Design review: a minibinder against a bacterial DUF302 domain-containing protein

The target is a bacterial DUF302 domain-containing protein, possibly one domain of it: MFAITVDMNMSVEQAIAQLRQSLQKEKMGIVSEIDFQATMKEKLNHSIPPYFLLGICGPGYAKRVIDADPDMGALLPCSCAVFETSTGKSRIAIQHPDVVAAQTDKADIKAAMKEALEALQRVAVELRG

The starting design is a 63-residue minibinder: NAEIERITRNFEAGMRRAEALFRETSRPGSGYTPAEAERILRQNVRDLLIAYRRSLERARAAQ

Co-folded model of the target and the binder:
């Protein structure tokens, strides 16, 4: 399984705002955003429903990963998609930390990703209400 | 309109969460300074207002 998923009874914009607040409780944040709907329209003249690509970062977790293996930065920040599923409804898909943990044998990275998973599971529980 | 009411309720709930988070991050031992707690609150309030406006725009455009 590569994603933790949550269905939201709100627009993508309101879902992102709520996600940011829940991440902040876990000392995590959104460090990058790509408006993919706008990108598709601009680059390909192609219309899609609202779709955002986000980078999620807990700096403490990122430090532990990079300290153990700087090449692992290729897998950071953790990806998150937020997109419209129907009018006024959206879905959050957060990269599962096991995706990163599976790429290494380093115990320090696996431990950091286990803690990040526990934090993101709390975020998902809070978002589900 | 039910969609407008839902957008408004989501905004109001988001503002309550922003206030609760400010109280939590302002506590001694939270790991945040008072300046950081205030900055987080301002960021969240701004983001909530923008999200509210954009959600209303999408709802009106769909009508």
């Amino acid at each position: 399984m590569f994603a933790i998923t949550v269905d939201m009874n709100m627009s993508v914009e309101q879902a992102i705002a709520q996600l940011r607040q829940s991440l902040q409780k876990e000392k995590m944040g959104i460090v990058s955003e790509i408006d993919f709907q706008a990108t598709m329209k601009e680059k390909l003249n192609h219309s899609i429903p609202p779709y955002f690509l986000l980078g999620i970062c807990g700096p403490g977790y990122a430090k532990r990963v990079i300290d153990a293996d700087p090449d692992m930065g290729a897998l950071l920040p953790c990806s998150c998609a937020v997109f419209e599923t129907s009018t006024g409804k959206s879905r959050i898909a957060i990269q599962h930390p096991d995706v990163v943990a599976a790429q290494t044998d380093k115990a320090d990275i696996k431990a950091a990703m286990k803690e990040a998973l526990e934090a993101l599971q709390r975020v998902a529980v809070e978002l589900r209400g | 309109n039910a969609e407008i009411e839902r957008i408004t309720r989501n905004f109001e709930a988001g503002m309550r969460r922003a206030e609760a988070l400010f109280r939590e991050t302002s506590r001694p031992g939270s790991g945040y300074t008072p300046a950081e707690a205030e900055r987080i609150l301002r960021q969240n309030v701004r983001d909530l207002l923008i999200a509210y406006r954009r959600s209303l725009e999408r709802a009106r455009a769909a009508q």

All structures and binding outcomes here are computed, and none has been measured.

The binder lays two helices against a largely polar site. On helix 1, R6 and N10 meet the target's N9 and M10 loop, while R17 and L21 follow the target helix past Q18, Q21, Q24 and K25. On helix 2, N44 hydrogen-bonds to target Q24, D47 and R58 form salt bridges with target R20 and E13, and A51 and S55 lie against target Q14. Between the binder's helices, Y32 reaches target Q24 and K27.

Round 1. The mutation is R17W, at an arginine that hydrogen-bonds to target Q18 and Q21. The predicted verdict is strongly destabilizing for binding. Tryptophan touches target Q18, E126 and L127 but keeps neither bond, and binder N10 loses its bond to target Q14. The added bulk seems a poor trade for polar pairing with glutamines.

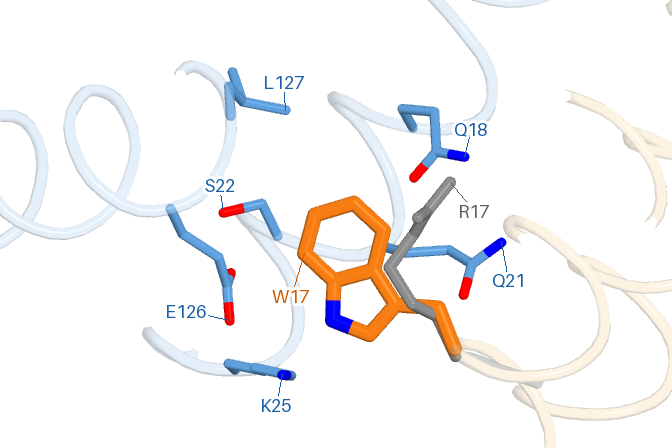
R17W near target Q18, Q21, E126 and L127, with the old side chain gray, the new one orange and target residues blue. Here and below, any dashes link polar atoms that lie close in one sampled model; some don't hold up in repeat predictions, and the text doesn't count them.

Round 2. N10Y replaces an asparagine that touches target M10 and hydrogen-bonds to Q14 and the N9 backbone. Relative to the running best, it leaves the predicted association about the same and is not kept. Tyrosine retains the backbone bond and rests against target N9, M10 and Q14, which may offset the lost Q14 bond.

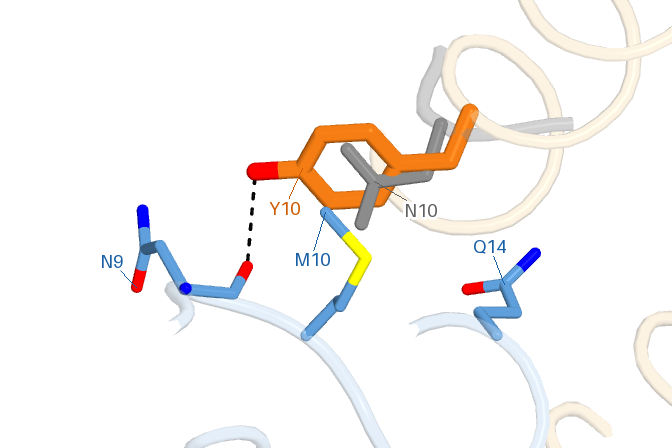
N10Y beside target N9, M10 and Q14.

Round 3. The L49R variant alters a helix 2 leucine with no lasting target contact. It is the stronger predicted binder and becomes the running best. Arginine makes no lasting contact either, so the interface does not explain the gain; an effect on the binder's own fold or charge is possible.

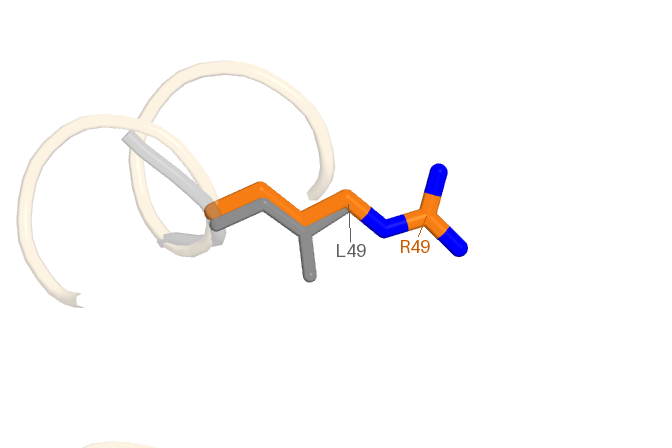
L49R, with no target residue close enough to draw.

Round 4. A51S adds a hydroxyl to an alanine nestled against target E13 and Q14. This binder is expected to stick less well than the running best. Serine touches the same residues without gaining a hydrogen bond, and binder R58 loses its packing against E13. A partly buried hydroxyl with no partner may be the cost.

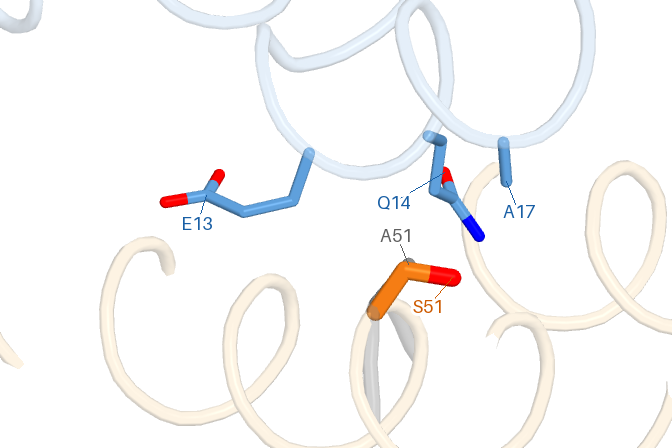
A51S beside target E13, Q14 and A17.

Round 5. N10D puts a negative charge on the asparagine that bonds to target Q14 and the N9 backbone. The computed verdict is strongly destabilizing. Aspartate keeps only the contact with target M10. Since tyrosine gives up the Q14 bond harmlessly, the likelier causes are the charge and the lack of a donor for the target backbone.

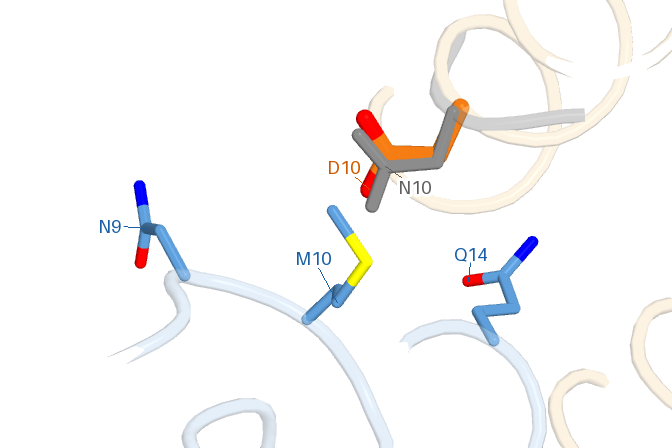
N10D beside target N9, M10 and Q14.

Round 6. E3D shortens a glutamate that only grazes target G88. The predicted association is essentially unaltered, and the running best stands. Aspartate has no steady partner, and although binder R6 loses its bond to target N9, position 3 appears peripheral.

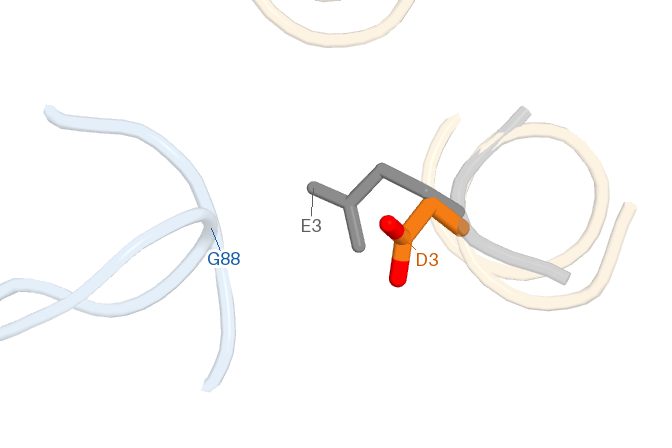
E3D near target G88.

Round 7. The L21A variant trims the leucine lying against target Q24 and K25. It is modelled as a weaker binder than the running best. Alanine falls short of the target, and binder Y32 and Q43 lose their bonds to Q24, though Y32 gains one to K27. Leucine probably helps by covering the hydrocarbon stems of Q24 and K25.

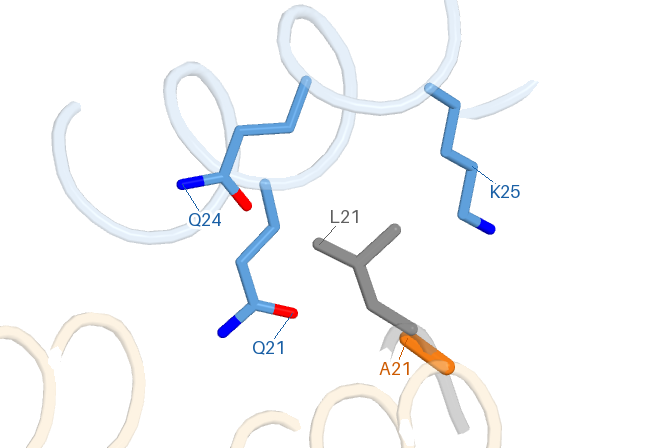
L21A opposite target Q21, Q24 and K25.

Round 8. S55N enlarges a serine that hydrogen-bonds to target S11 and touches Q14. The binder is predicted to stick far worse than the running best. The model cannot place it reliably, so its contacts are unknown. The space may simply be too tight for an amide.

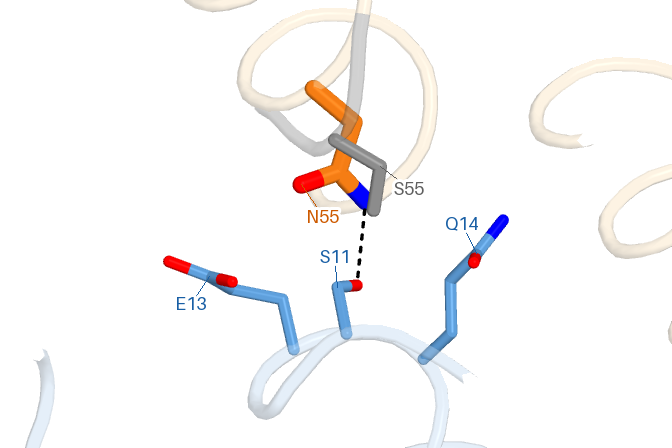
S55N with target S11, E13 and Q14.

Round 9. The mutation is L21T, again at the leucine covering target Q24 and K25. The prediction is destabilizing for binding. Threonine only brushes K25. As with alanine, short reach is the likely trouble, and its branched shape also suits a helix less well.

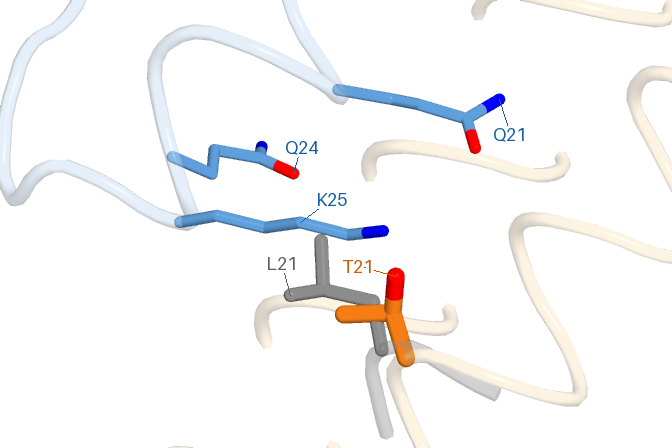
L21T opposite target Q21, Q24 and K25.

Round 10. R58L replaces an arginine that forms a salt bridge with target E13 and leans on P50. Relative to the running best, it weakens the predicted association. Leucine holds neither contact, which suggests that this position needs length and positive charge.

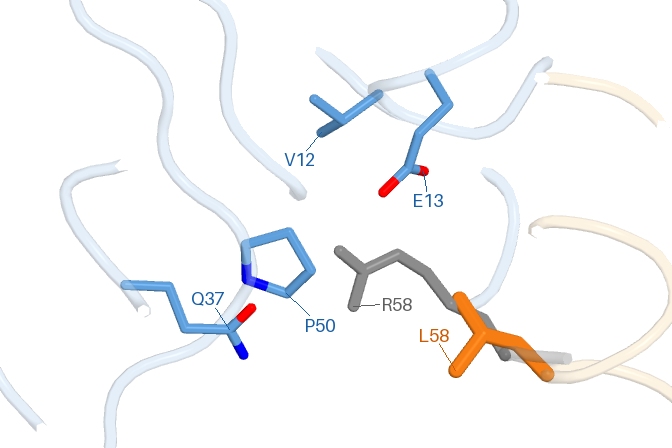
R58L near target V12, E13, Q37 and P50.

Round 11. The I7H variant changes an isoleucine that engages target Q14 through a backbone hydrogen bond. It is by far the weaker predicted binder. Histidine keeps that bond and adds another to Q14, so the contacts do not account for the drop. Isoleucine may be supporting the binder's own helix packing.

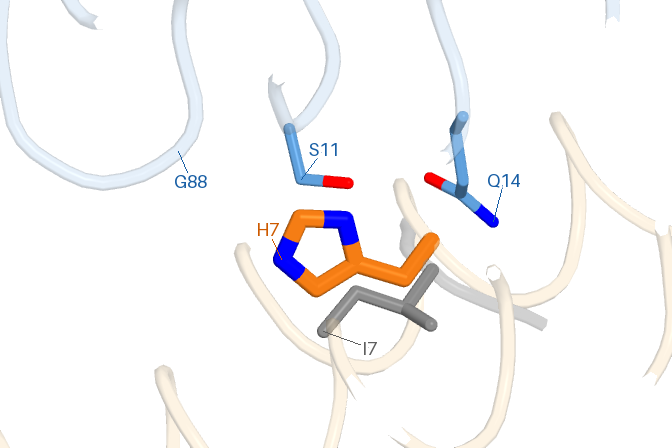
I7H near target S11, Q14 and G88.

Round 12. R6K changes an arginine that touches and hydrogen-bonds to target N9 while sitting near the like charge of K89. The binder is expected to stick better, and it becomes the running best. Lysine keeps the N9 contacts, bonds to the target G88 backbone as arginine did in the starting design, and avoids K89. The combination probably helps, since losing the K89 approach brings no gain in other rounds.

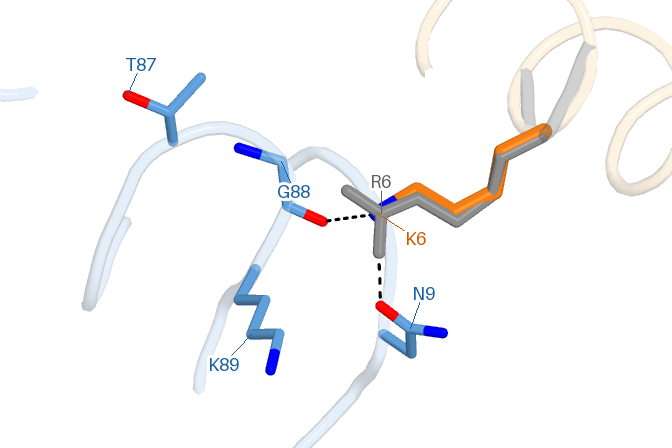
R6K among target N9, T87, G88 and K89.

Round 13. The mutation is K6M, at the lysine bonded to target N9 and the G88 backbone. The computed verdict is destabilizing. Methionine has similar length but only skims N9, so the value of lysine likely lies in its charged, hydrogen-donating tip.

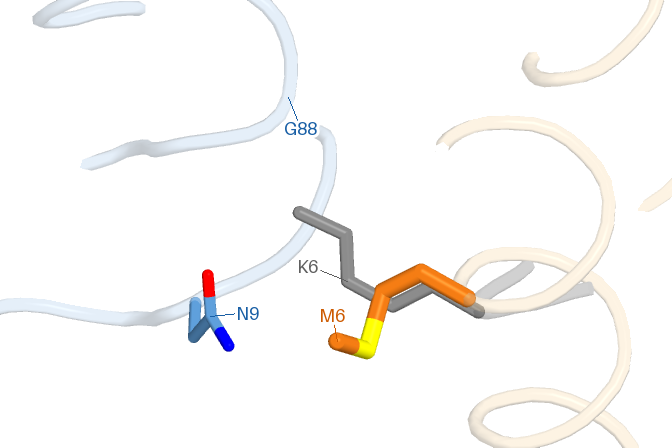
K6M near target N9 and G88.

Round 14. I50T replaces a helix 2 isoleucine with no persistent target contact. It makes little difference to the predicted association and is not carried forward. Threonine also stays clear of the target, consistent with a position outside the interface.

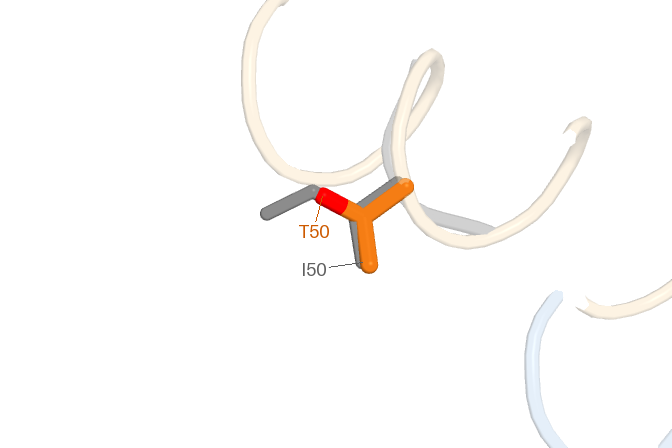
I50T, with no target residue near enough to show.

Round 15. The L21M variant puts a flexible chain in place of the leucine against target Q24 and K25. It is predicted to be neither stronger nor weaker, so leucine stays. Methionine keeps both contacts and adds target Q21, while binder Y32 lets go of Q24 and K27. A long nonpolar side chain appears sufficient to preserve the patch.

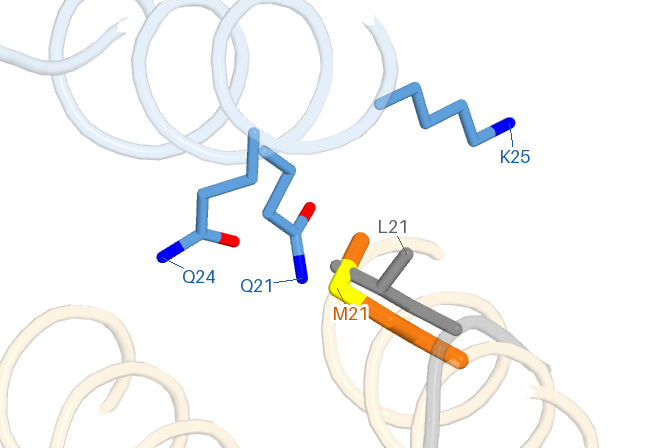
L21M opposite target Q21, Q24 and K25.

Round 16. N44T replaces the asparagine that hydrogen-bonds to target Q24. This binder is modelled as sticking far worse than the running best. Threonine touches target Q21 instead, and binder Y32 and Q43 lose contacts with Q24, K27 and R20. The asparagine's amide plausibly anchors this end of the interface.

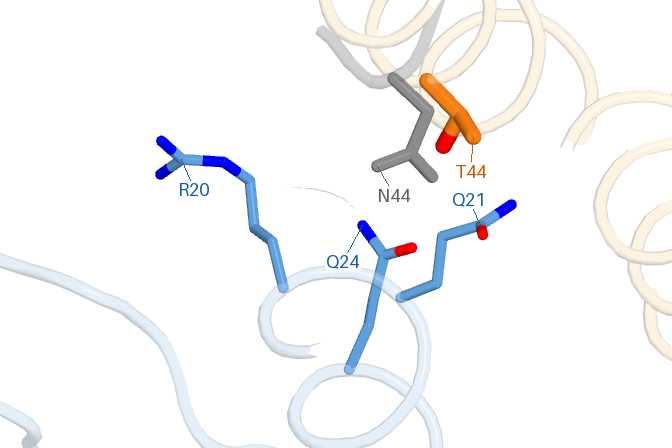
N44T near target R20, Q21 and Q24.

Round 17. The mutation is L21F, placing a ring where leucine meets target Q24 and K25. The predicted verdict is stabilizing, and the variant becomes the running best. Phenylalanine touches the same residues, although binder Y32 disengages and R17 loses its bond to target Q18. Methionine incurs those losses too, so the gain may come from a broad, rigid face covering the target's side chains more fully.

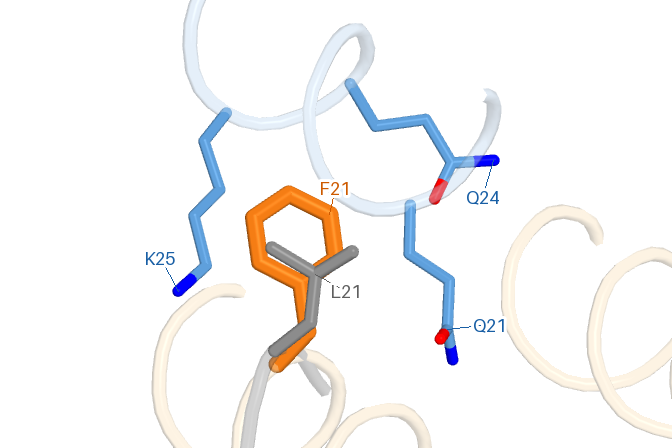
L21F opposite target Q21, Q24 and K25.

The best design overall carries L49R, R6K and L21F. It has a confidently modelled interface and is predicted to bind far better than the start: NAEIEKITRNFEAGMRRAEAFFRETSRPGSGYTPAEAERILRQNVRDLRIAYRRSLERARAAQ

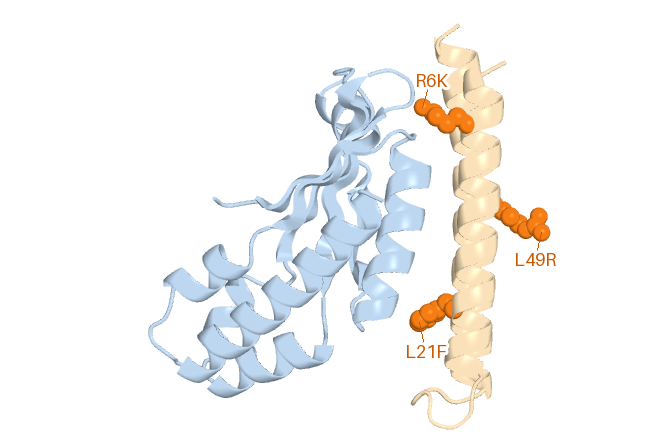
The final complex, with the target pale blue, the binder pale orange and side chains that differ from the start as orange spheres.

The predictions favor a binder that meets this target with well-placed polar groups. They favor R17 for target Q21, N44 for target Q24, R58 for target E13, and lysine at position 6 for target N9 and G88. Position 10 accepts asparagine or tyrosine, both neutral hydrogen-bond donors. Binder D47 and R54 keep their contacts with target R20 and E13, but neither is tested.

Beside target S11, E13 and Q14, the models prefer the small A51 and S55. Over target Q24 and K25, they prefer a large nonpolar residue at position 21, with phenylalanine the best tried. I7 and R49 are also favored, for reasons the contacts leave open, while positions 3 and 50 tolerate the mutations tried.

The predictions argue against a negative charge at position 10, a short side chain at 21, added size or polarity at 51 and 55, and nonpolar replacements at 6, 17 and 58. New contacts alone are a poor guide, since W17, H7 and T44 all make them and are each predicted to bind far worse.